# Editing a nanobody against a Streptomyces HTH deoR-type domain-containing protein

Target, an HTH deoR-type domain-containing protein from Streptomyces: MTAVAALVARQRQQADRQAALLAAIQAGPHGRWKSGRAVRVLRDAGHHPVSPGTASRDLQALVVAGHLIRHGTPGCTWYEPKAVTQ

Starting nanobody, numbered sequentially along its chain: QVQLVESGGGLVQAGGSLRLSCAASESSSRLYIMGWFRQAPGPEREFVATINWETGTPYYRNSVKGRFTISRDNAKNTVYLQMNNMKPEDTAVYYCAAIERPPGSPPLLTTYWGQGTQVTVSS

Predicted starting complex, target first:
Amino acid sequence: MTAVAALVARQRQQADRQAALLAAIQAGPHGRWKSGRAVRVLRDAGHHPVSPGTASRDLQALVVAGHLIRHGTPGCTWYEPKAVTQ
Amino acid sequence: QVQLVESGGGLVQAGGSLRLSCAASESSSRLYIMGWFRQAPGPEREFVATINWETGTPYYRNSVKGRFTISRDNAKNTVYLQMNNMKPEDTAVYYCAAIERPPGSPPLLTTYWGQGTQVTVSS
Repeated sequence: MTAVAALVARQRQQADRQAALLAAIQAGPHGRWKSGRAVRVLRDAGHHPVSPGTASRDLQALVVAGHLIRHGTPGCTWYEPKAVTQ
Repeated sequence: QVQLVESGGGLVQAGGSLRLSCAASESSSRLYIMGWFRQAPGPEREFVATINWETGTPYYRNSVKGRFTISRDNAKNTVYLQMNNMKPEDTAVYYCAAIERPPGSPPLLTTYWGQGTQVTVSS
């Protein structure tokens, strides 16, 4: 496997993981989403390995993409789906 | 707008098999991921299996690995879930899901859900 092919495969895995996380957030019961809950959901969905840091970055990426709203203060960060307004 | 048509649910004895199908009608070339979630009595739909539409890469809930197989037929816009060695804990309403990734920056993912099909595994 070439270095370019390996990079592309990692980027696909990241994209697939973030899409799976979003679907789970949209499908699950409401409530506060934090990195620990995201780790459990992603591991249960067959995404390995997933650390709390990876899950936190995935949640942040979903905020940047416009899917989630980030709340809280330092040490108490949580996320929820962005409401569809139109 | 994607419409999802699910089929293949029903009643099966423990140890038996069922095959679910889900066809995406009028889907664009933006189809990214398809698969299933399921909901037993309770508030949460749980992940079962998905497949990346372009690559065919499958992802499975740990409790179904080795028993369930997801596959796709890109020409028919259809995803299949072969469920073998079924157990009573597999009893649930199974919802087809499709995720589209339309063009744009950043691309805004849109998730569509089917109406669900009941799967019941008797002991």

Every structure here, and every gain, loss or tie in binding, is computed rather than measured.

## CDR2 and CDR3 side chains

Once Y59K+T111R is made, the binder is predicted to grip the target far more loosely than the starting design does. Originally, binder Y59 hydrogen-bonds to target D16 and lies against target H47, while binder T111 hydrogen-bonds to target Q26. The variant has no reliable bound structure. Long, charged side chains may suit these sites poorly, but neither edit can be blamed separately.

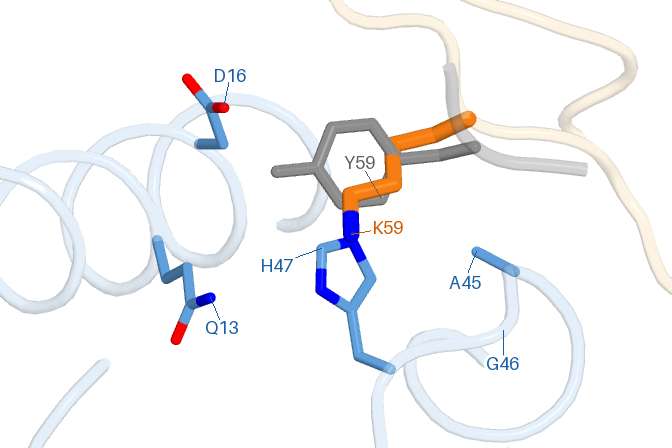
Y59K near target Q13, D16, A45, G46 and H47, with the old side chain gray, the new one orange and target residues blue. Here and below, any dashes link polar atoms that lie close in one sampled model; the text counts only contacts that most of the models share.

With P102R, predicted binding improves. Neither proline nor arginine at this CDR3 position touches the target steadily, and binder L108 and L109 even lose contacts with target H67, so the contacts do not explain the gain. The edit is carried forward.

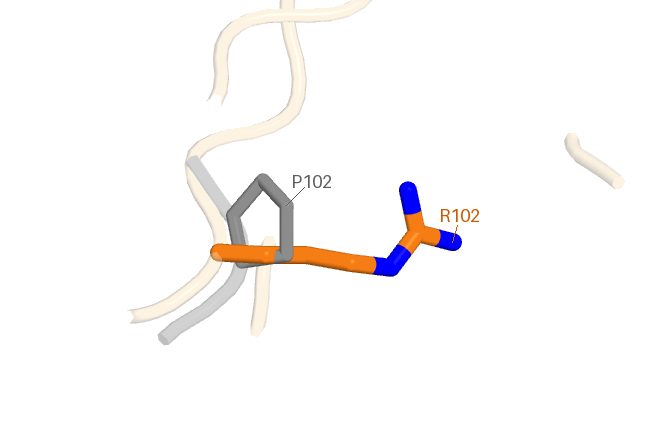
P102R, with no target residue close enough to be drawn.

Y59V comes next, and modelled binding deteriorates versus the best design so far. Valine still touches target H47 but gives up the tyrosine's hydrogen bond and packing with target D16. Binder Y60 also loses its backbone bond to target G46. A new salt bridge from binder R61 to target D44 apparently cannot compensate, suggesting that position 59 needs tyrosine's reach and hydroxyl.

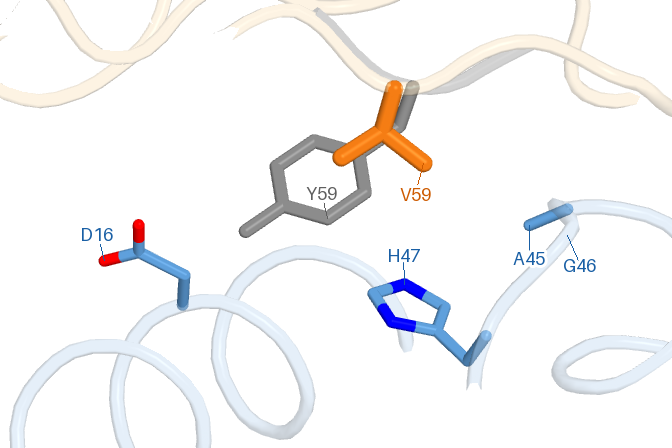
Y59V near target D16, A45, G46 and H47.

Once N52R is made, the binder is expected to hold the target far more loosely than the best design so far. In CDR2, the asparagine's hydrogen bond to target D16 becomes a salt bridge, but the arginine also brings its positive charge close to target R12. Binder Y60 again loses its bond to target G46. Repulsion and extra bulk probably outweigh the new charge pair.

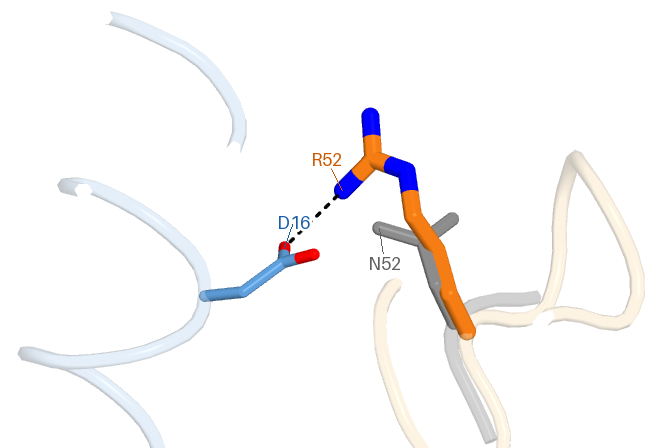
N52R beside target D16.

## The target helix around A19, L22 and Q26

With I33A+L109I, predicted binding weakens. Binder I33 only grazes target D16 and A19, and alanine makes no steady contact. At binder position 109, isoleucine keeps target L22 and gains packing and a backbone hydrogen bond with target H67, but lets go of target A19. Thinner coverage of that alanine may be the cost.

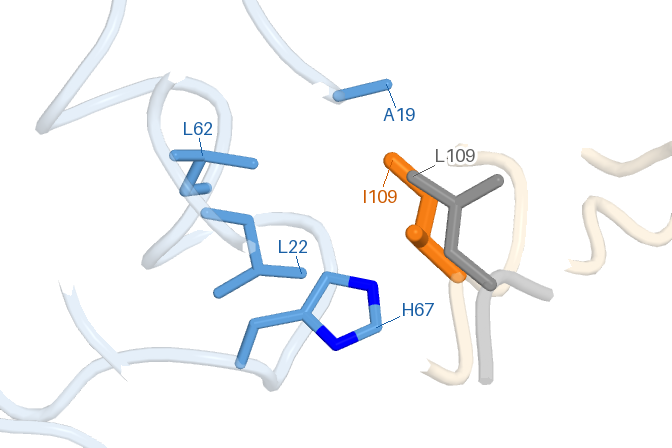
L109I among target A19, L22, L62 and H67.

For I33L+N52H+L109M, computed binding deteriorates versus the best design so far. Binder L33 settles against target A19, and binder M109 extends the leucine's contacts to target Q18 and H67. Binder H52, however, trades the hydrogen bond with target D16 for contact with target R12. That lost bond plausibly outweighs the added packing, though the edits are not separated here.

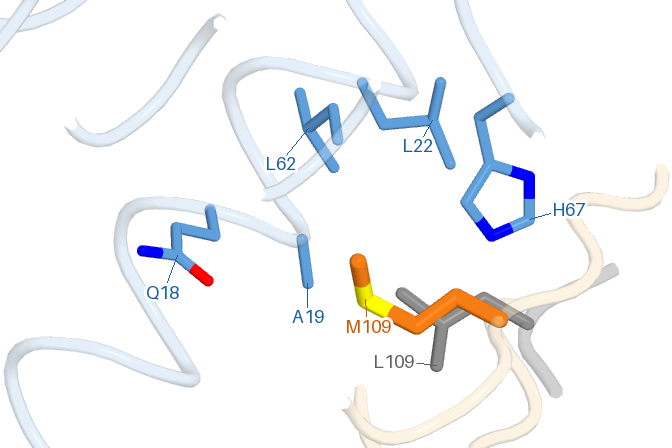
L109M among target Q18, A19, L22, L62 and H67.

Once T111V is made, the binder is predicted to grip more tightly than the best design so far. Binder T111 hydrogen-bonds to target Q26, whereas valine rests against target L22, A23 and Q26. Valine has nearly threonine's shape, with a methyl replacing the hydroxyl, so it probably suits this largely nonpolar patch without needing more room. The edit is kept.

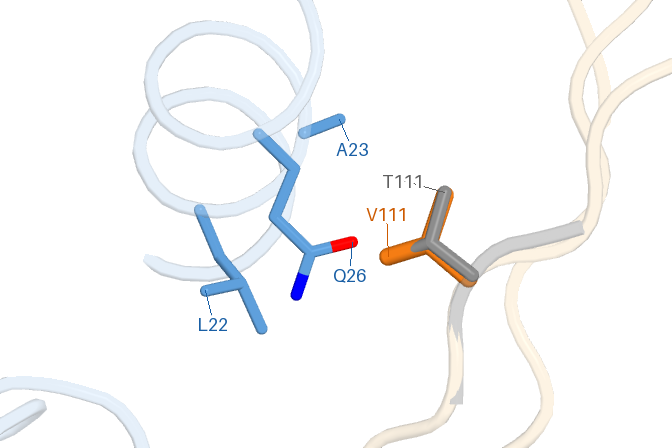
T111V against target L22, A23 and Q26.

## The target's A65–H67 turn and the neighbouring helix

With P106Y+L109Y, modelled binding improves. Binder P106 touches only target A65, while tyrosine also covers target G66 and hydrogen-bonds to target K82. Binder Y109 keeps target L22 and exchanges target A19 for H67, to which its backbone also bonds. Between them, binder P107 meets target G66 and H67, and binder L108 forms a backbone bond with target A65. This stretch of CDR3 seems to seat more fully on the turn, and both edits are carried forward.

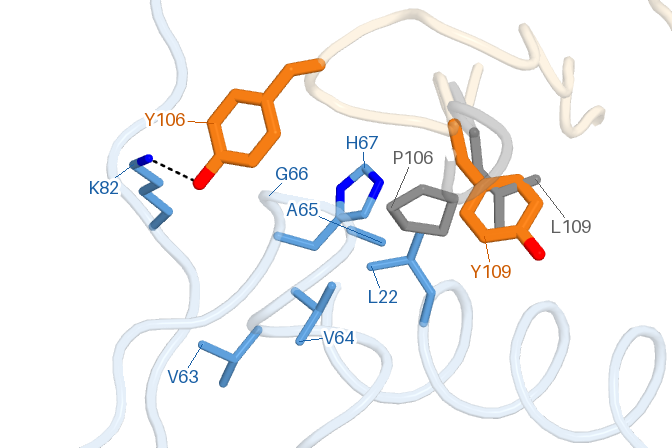
L109Y and P106Y near target L22, V63, V64, A65, G66, H67 and K82.

Y106G follows, and predicted binding deteriorates versus the best design so far. Glycine loses the tyrosine's contacts with target A65, G66 and K82, and binder P107 comes away from target G66 and H67. This single edit shows that Y106 contributes in the model, perhaps also by steadying its neighbour.

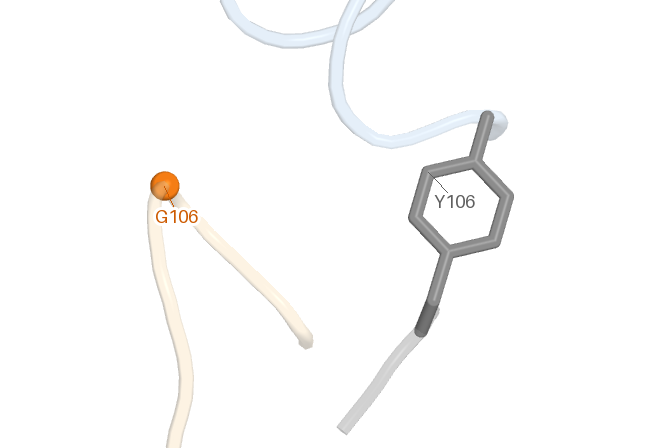
Y106G, with the old binder laid onto the new pose and no target residue close enough to be drawn.

Once Y32V+V111S is made, the binder is expected to grip about as tightly as the best design so far, which stays in place. In CDR1, V32 keeps the tyrosine's contacts with target A15 and A19 but loses its hydrogen bond to target D16. Binder S111 swaps valine's packing for a hydrogen bond to target Q26. Meanwhile, binder I33 gains contact with target D16, A19 and A20, which may offset the losses.

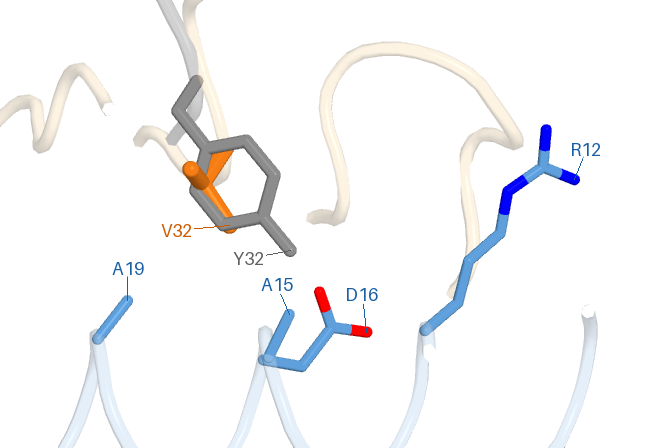
Y32V near target R12, A15, D16 and A19.

With N52I+L108G+Y109F, computed binding weakens sharply. Binder I52 touches target D16 but cannot hydrogen-bond to it, and binder Y59 loses its hold on that aspartate too. Binder G108 gives up the leucine's packing and backbone bond with target A65. Binder F109 shifts its packing from target H67 toward Q18 and A19. Loosening both the aspartate and the turn probably accounts for the large drop.

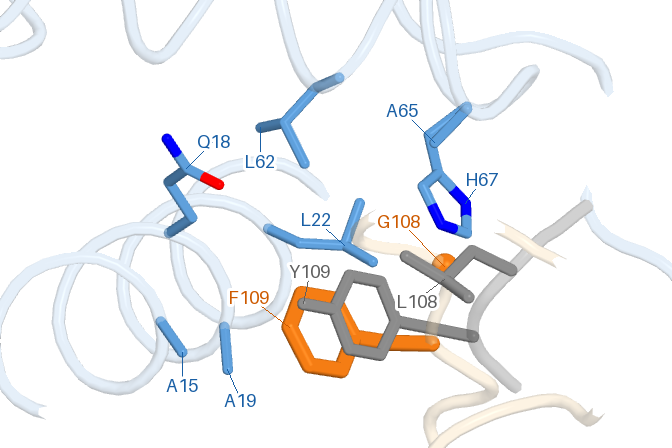
Y109F and L108G near target A15, Q18, A19, L22, L62, A65 and H67.

For T55S+I99L+Y106P, predicted binding falls far below that of the best design so far. Binder S55 only brushes target R12, where threonine makes fuller contact, while binder L99 preserves contact with target A19. Proline at 106 touches target V64 and A65 but loses G66 and K82, and binder P107 and L108 lose contacts along the turn. Removing Y106 is likely part of the cost.

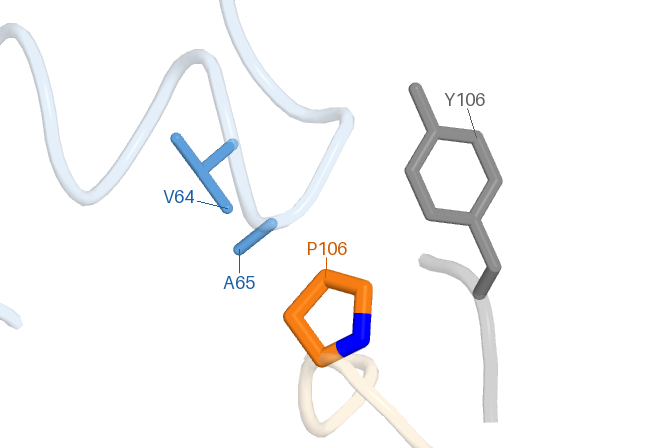
Y106P near target V64 and A65, with the old binder laid onto the new pose.

Once T55V+I99V+Y109W is made, the binder is predicted to grip more tightly than the best design so far. Binder V55 and V99 keep their predecessors' contacts with target R12 and A19, respectively. Tryptophan at 109 retains target L22 and H67 and adds A19, while binder I33 closes onto target A19 and A20. The broad ring may help join the helix and turn contacts, but the credit cannot be divided. All three edits are kept.

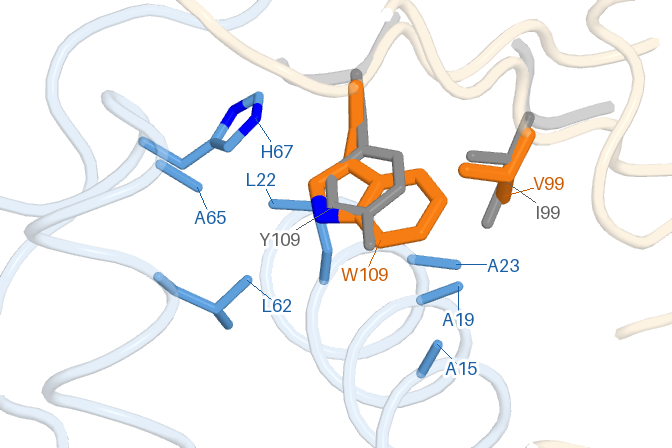
Y109W and I99V near target A15, A19, L22, A23, L62, A65 and H67.

With Y106F+P107D, modelled binding weakens. Binder F106 lacks the hydroxyl that bonds to target K82 and makes no steady contact at all. Binder D107 loses the proline's fit against target G66 and H67, and binder L108 releases target A65. The turn may need the hydroxyl, the rigid proline or both.

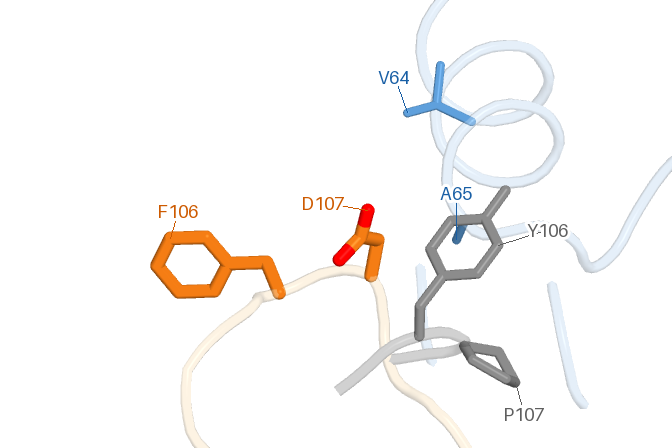
Y106F and P107D near target V64 and A65, with the old binder laid onto the new pose.

## CDR2 and the flanks of CDR3

With V55D+Y59L+Y112T, predicted binding deteriorates steeply versus the best design so far. Beforehand, binder V55 rests against target R12, Y59 engages target D16 and H47, and Y112 has no steady target contact. No trustworthy complex emerges for the variant, leaving the cause uncertain. Leucine cannot supply Y59's hydrogen bond, and the new aspartate might be repelled by target D16.

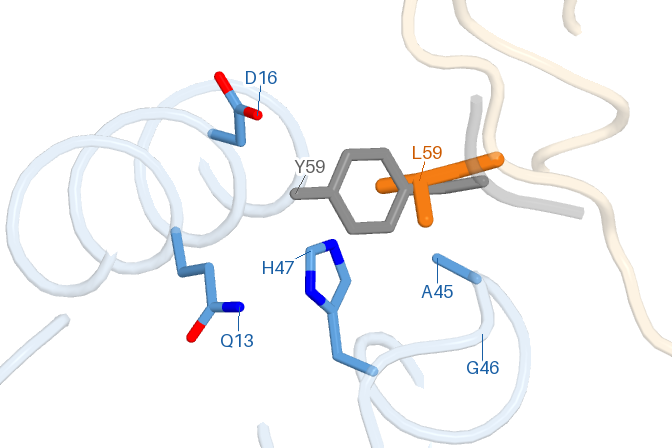
Y59L near target Q13, D16, A45, G46 and H47.

Once V55S+Y106G is made, the binder is expected to grip far more loosely than the best design so far. Binder S55 hardly reaches target R12, and glycine again surrenders the tyrosine's contacts with target A65, G66 and K82, taking binder P107 off the turn as well. The drop exceeds that from Y106G alone, hinting that serine adds a cost, although the surrounding design has also changed.

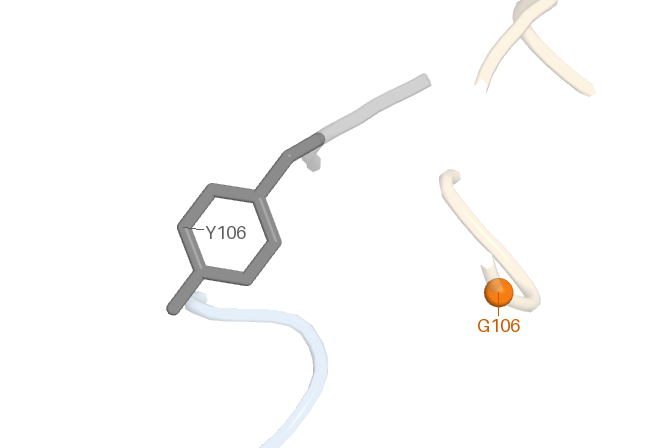
Y106G, with the old binder laid onto the new pose and no target residue near enough to be drawn.

With N52H, computed binding weakens. Histidine touches target R12 in place of the asparagine's hydrogen bond and packing with target D16. Binder I33 also loses target A20, and binder V99 loses target A19. Together with the arginine and isoleucine variants, this suggests that position 52 needs a compact hydrogen-bond donor.

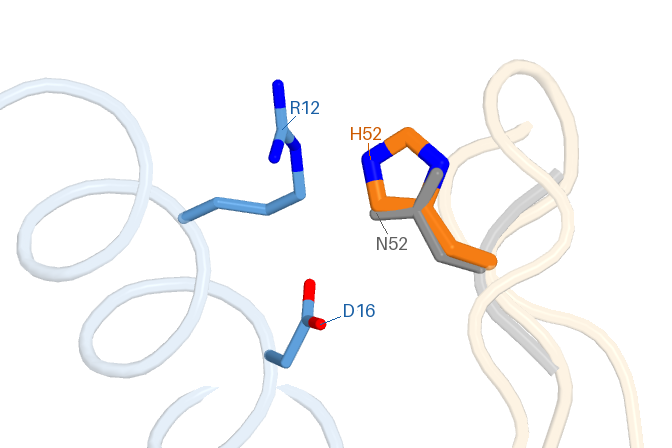
N52H near target R12 and D16.

For V111I, predicted binding deteriorates greatly versus the best design so far. Isoleucine touches the same target residues as valine: L22, A23 and Q26. Elsewhere, binder I33, V99 and W113 lose contact with target A20, A19 and A23, respectively. The extra carbon may wedge the binder away from the helix, though the contacts only partly explain so large a drop.

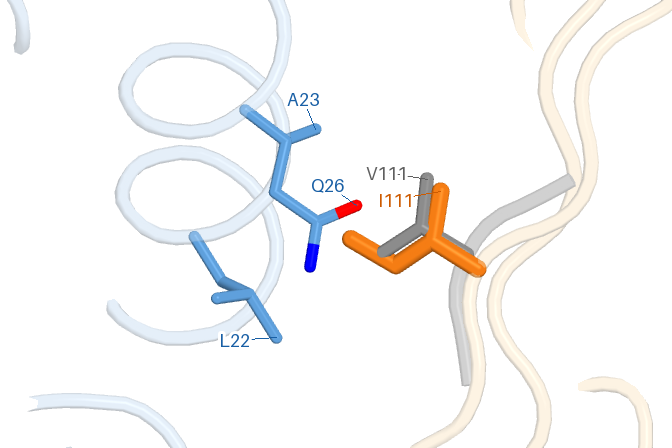
V111I against target L22, A23 and Q26.

## The interface as a whole

The best design overall carries T55V+I99V+P102R+P106Y+L109W+T111V. It is predicted to bind far better than the starting nanobody, with a confidently modelled interface.

Its sequence: QVQLVESGGGLVQAGGSLRLSCAASESSSRLYIMGWFRQAPGPEREFVATINWEVGTPYYRNSVKGRFTISRDNAKNTVYLQMNNMKPEDTAVYYCAAVERRPGSYPLWTVYWGQGTQVTVSS

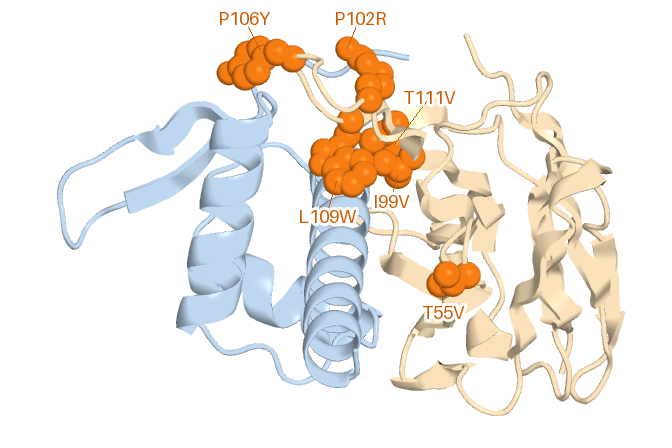
The whole final complex, with the target pale blue, the binder pale orange and side chains that differ from the start as orange spheres.

The predictions favor neutral hydrogen-bond donors around target D16, especially binder N52 and Y59. Binder Y32 bonds there too but appears more replaceable. Beside target R12, valine or threonine at binder position 55 accompanies better results than serine.

Along the target helix from A19 to A27, the predictions favor closely fitted nonpolar side chains: binder I33, V99 and V111, alongside the unedited framework residues F37 and W113. Position 111 seems to need a small residue, with valine preferred to threonine and isoleucine.

At the target's A65–H67 turn, they favor binder Y106 reaching target K82, P107 and L108 lying along the turn, and W109 spanning target A19, L22 and H67. Binder R102 is also favored, for reasons the contacts do not reveal.

The changes to avoid, by these predictions, are replacing N52 or Y59, bringing positive charge near target R12, enlarging V111 and removing the tyrosine at binder position 106.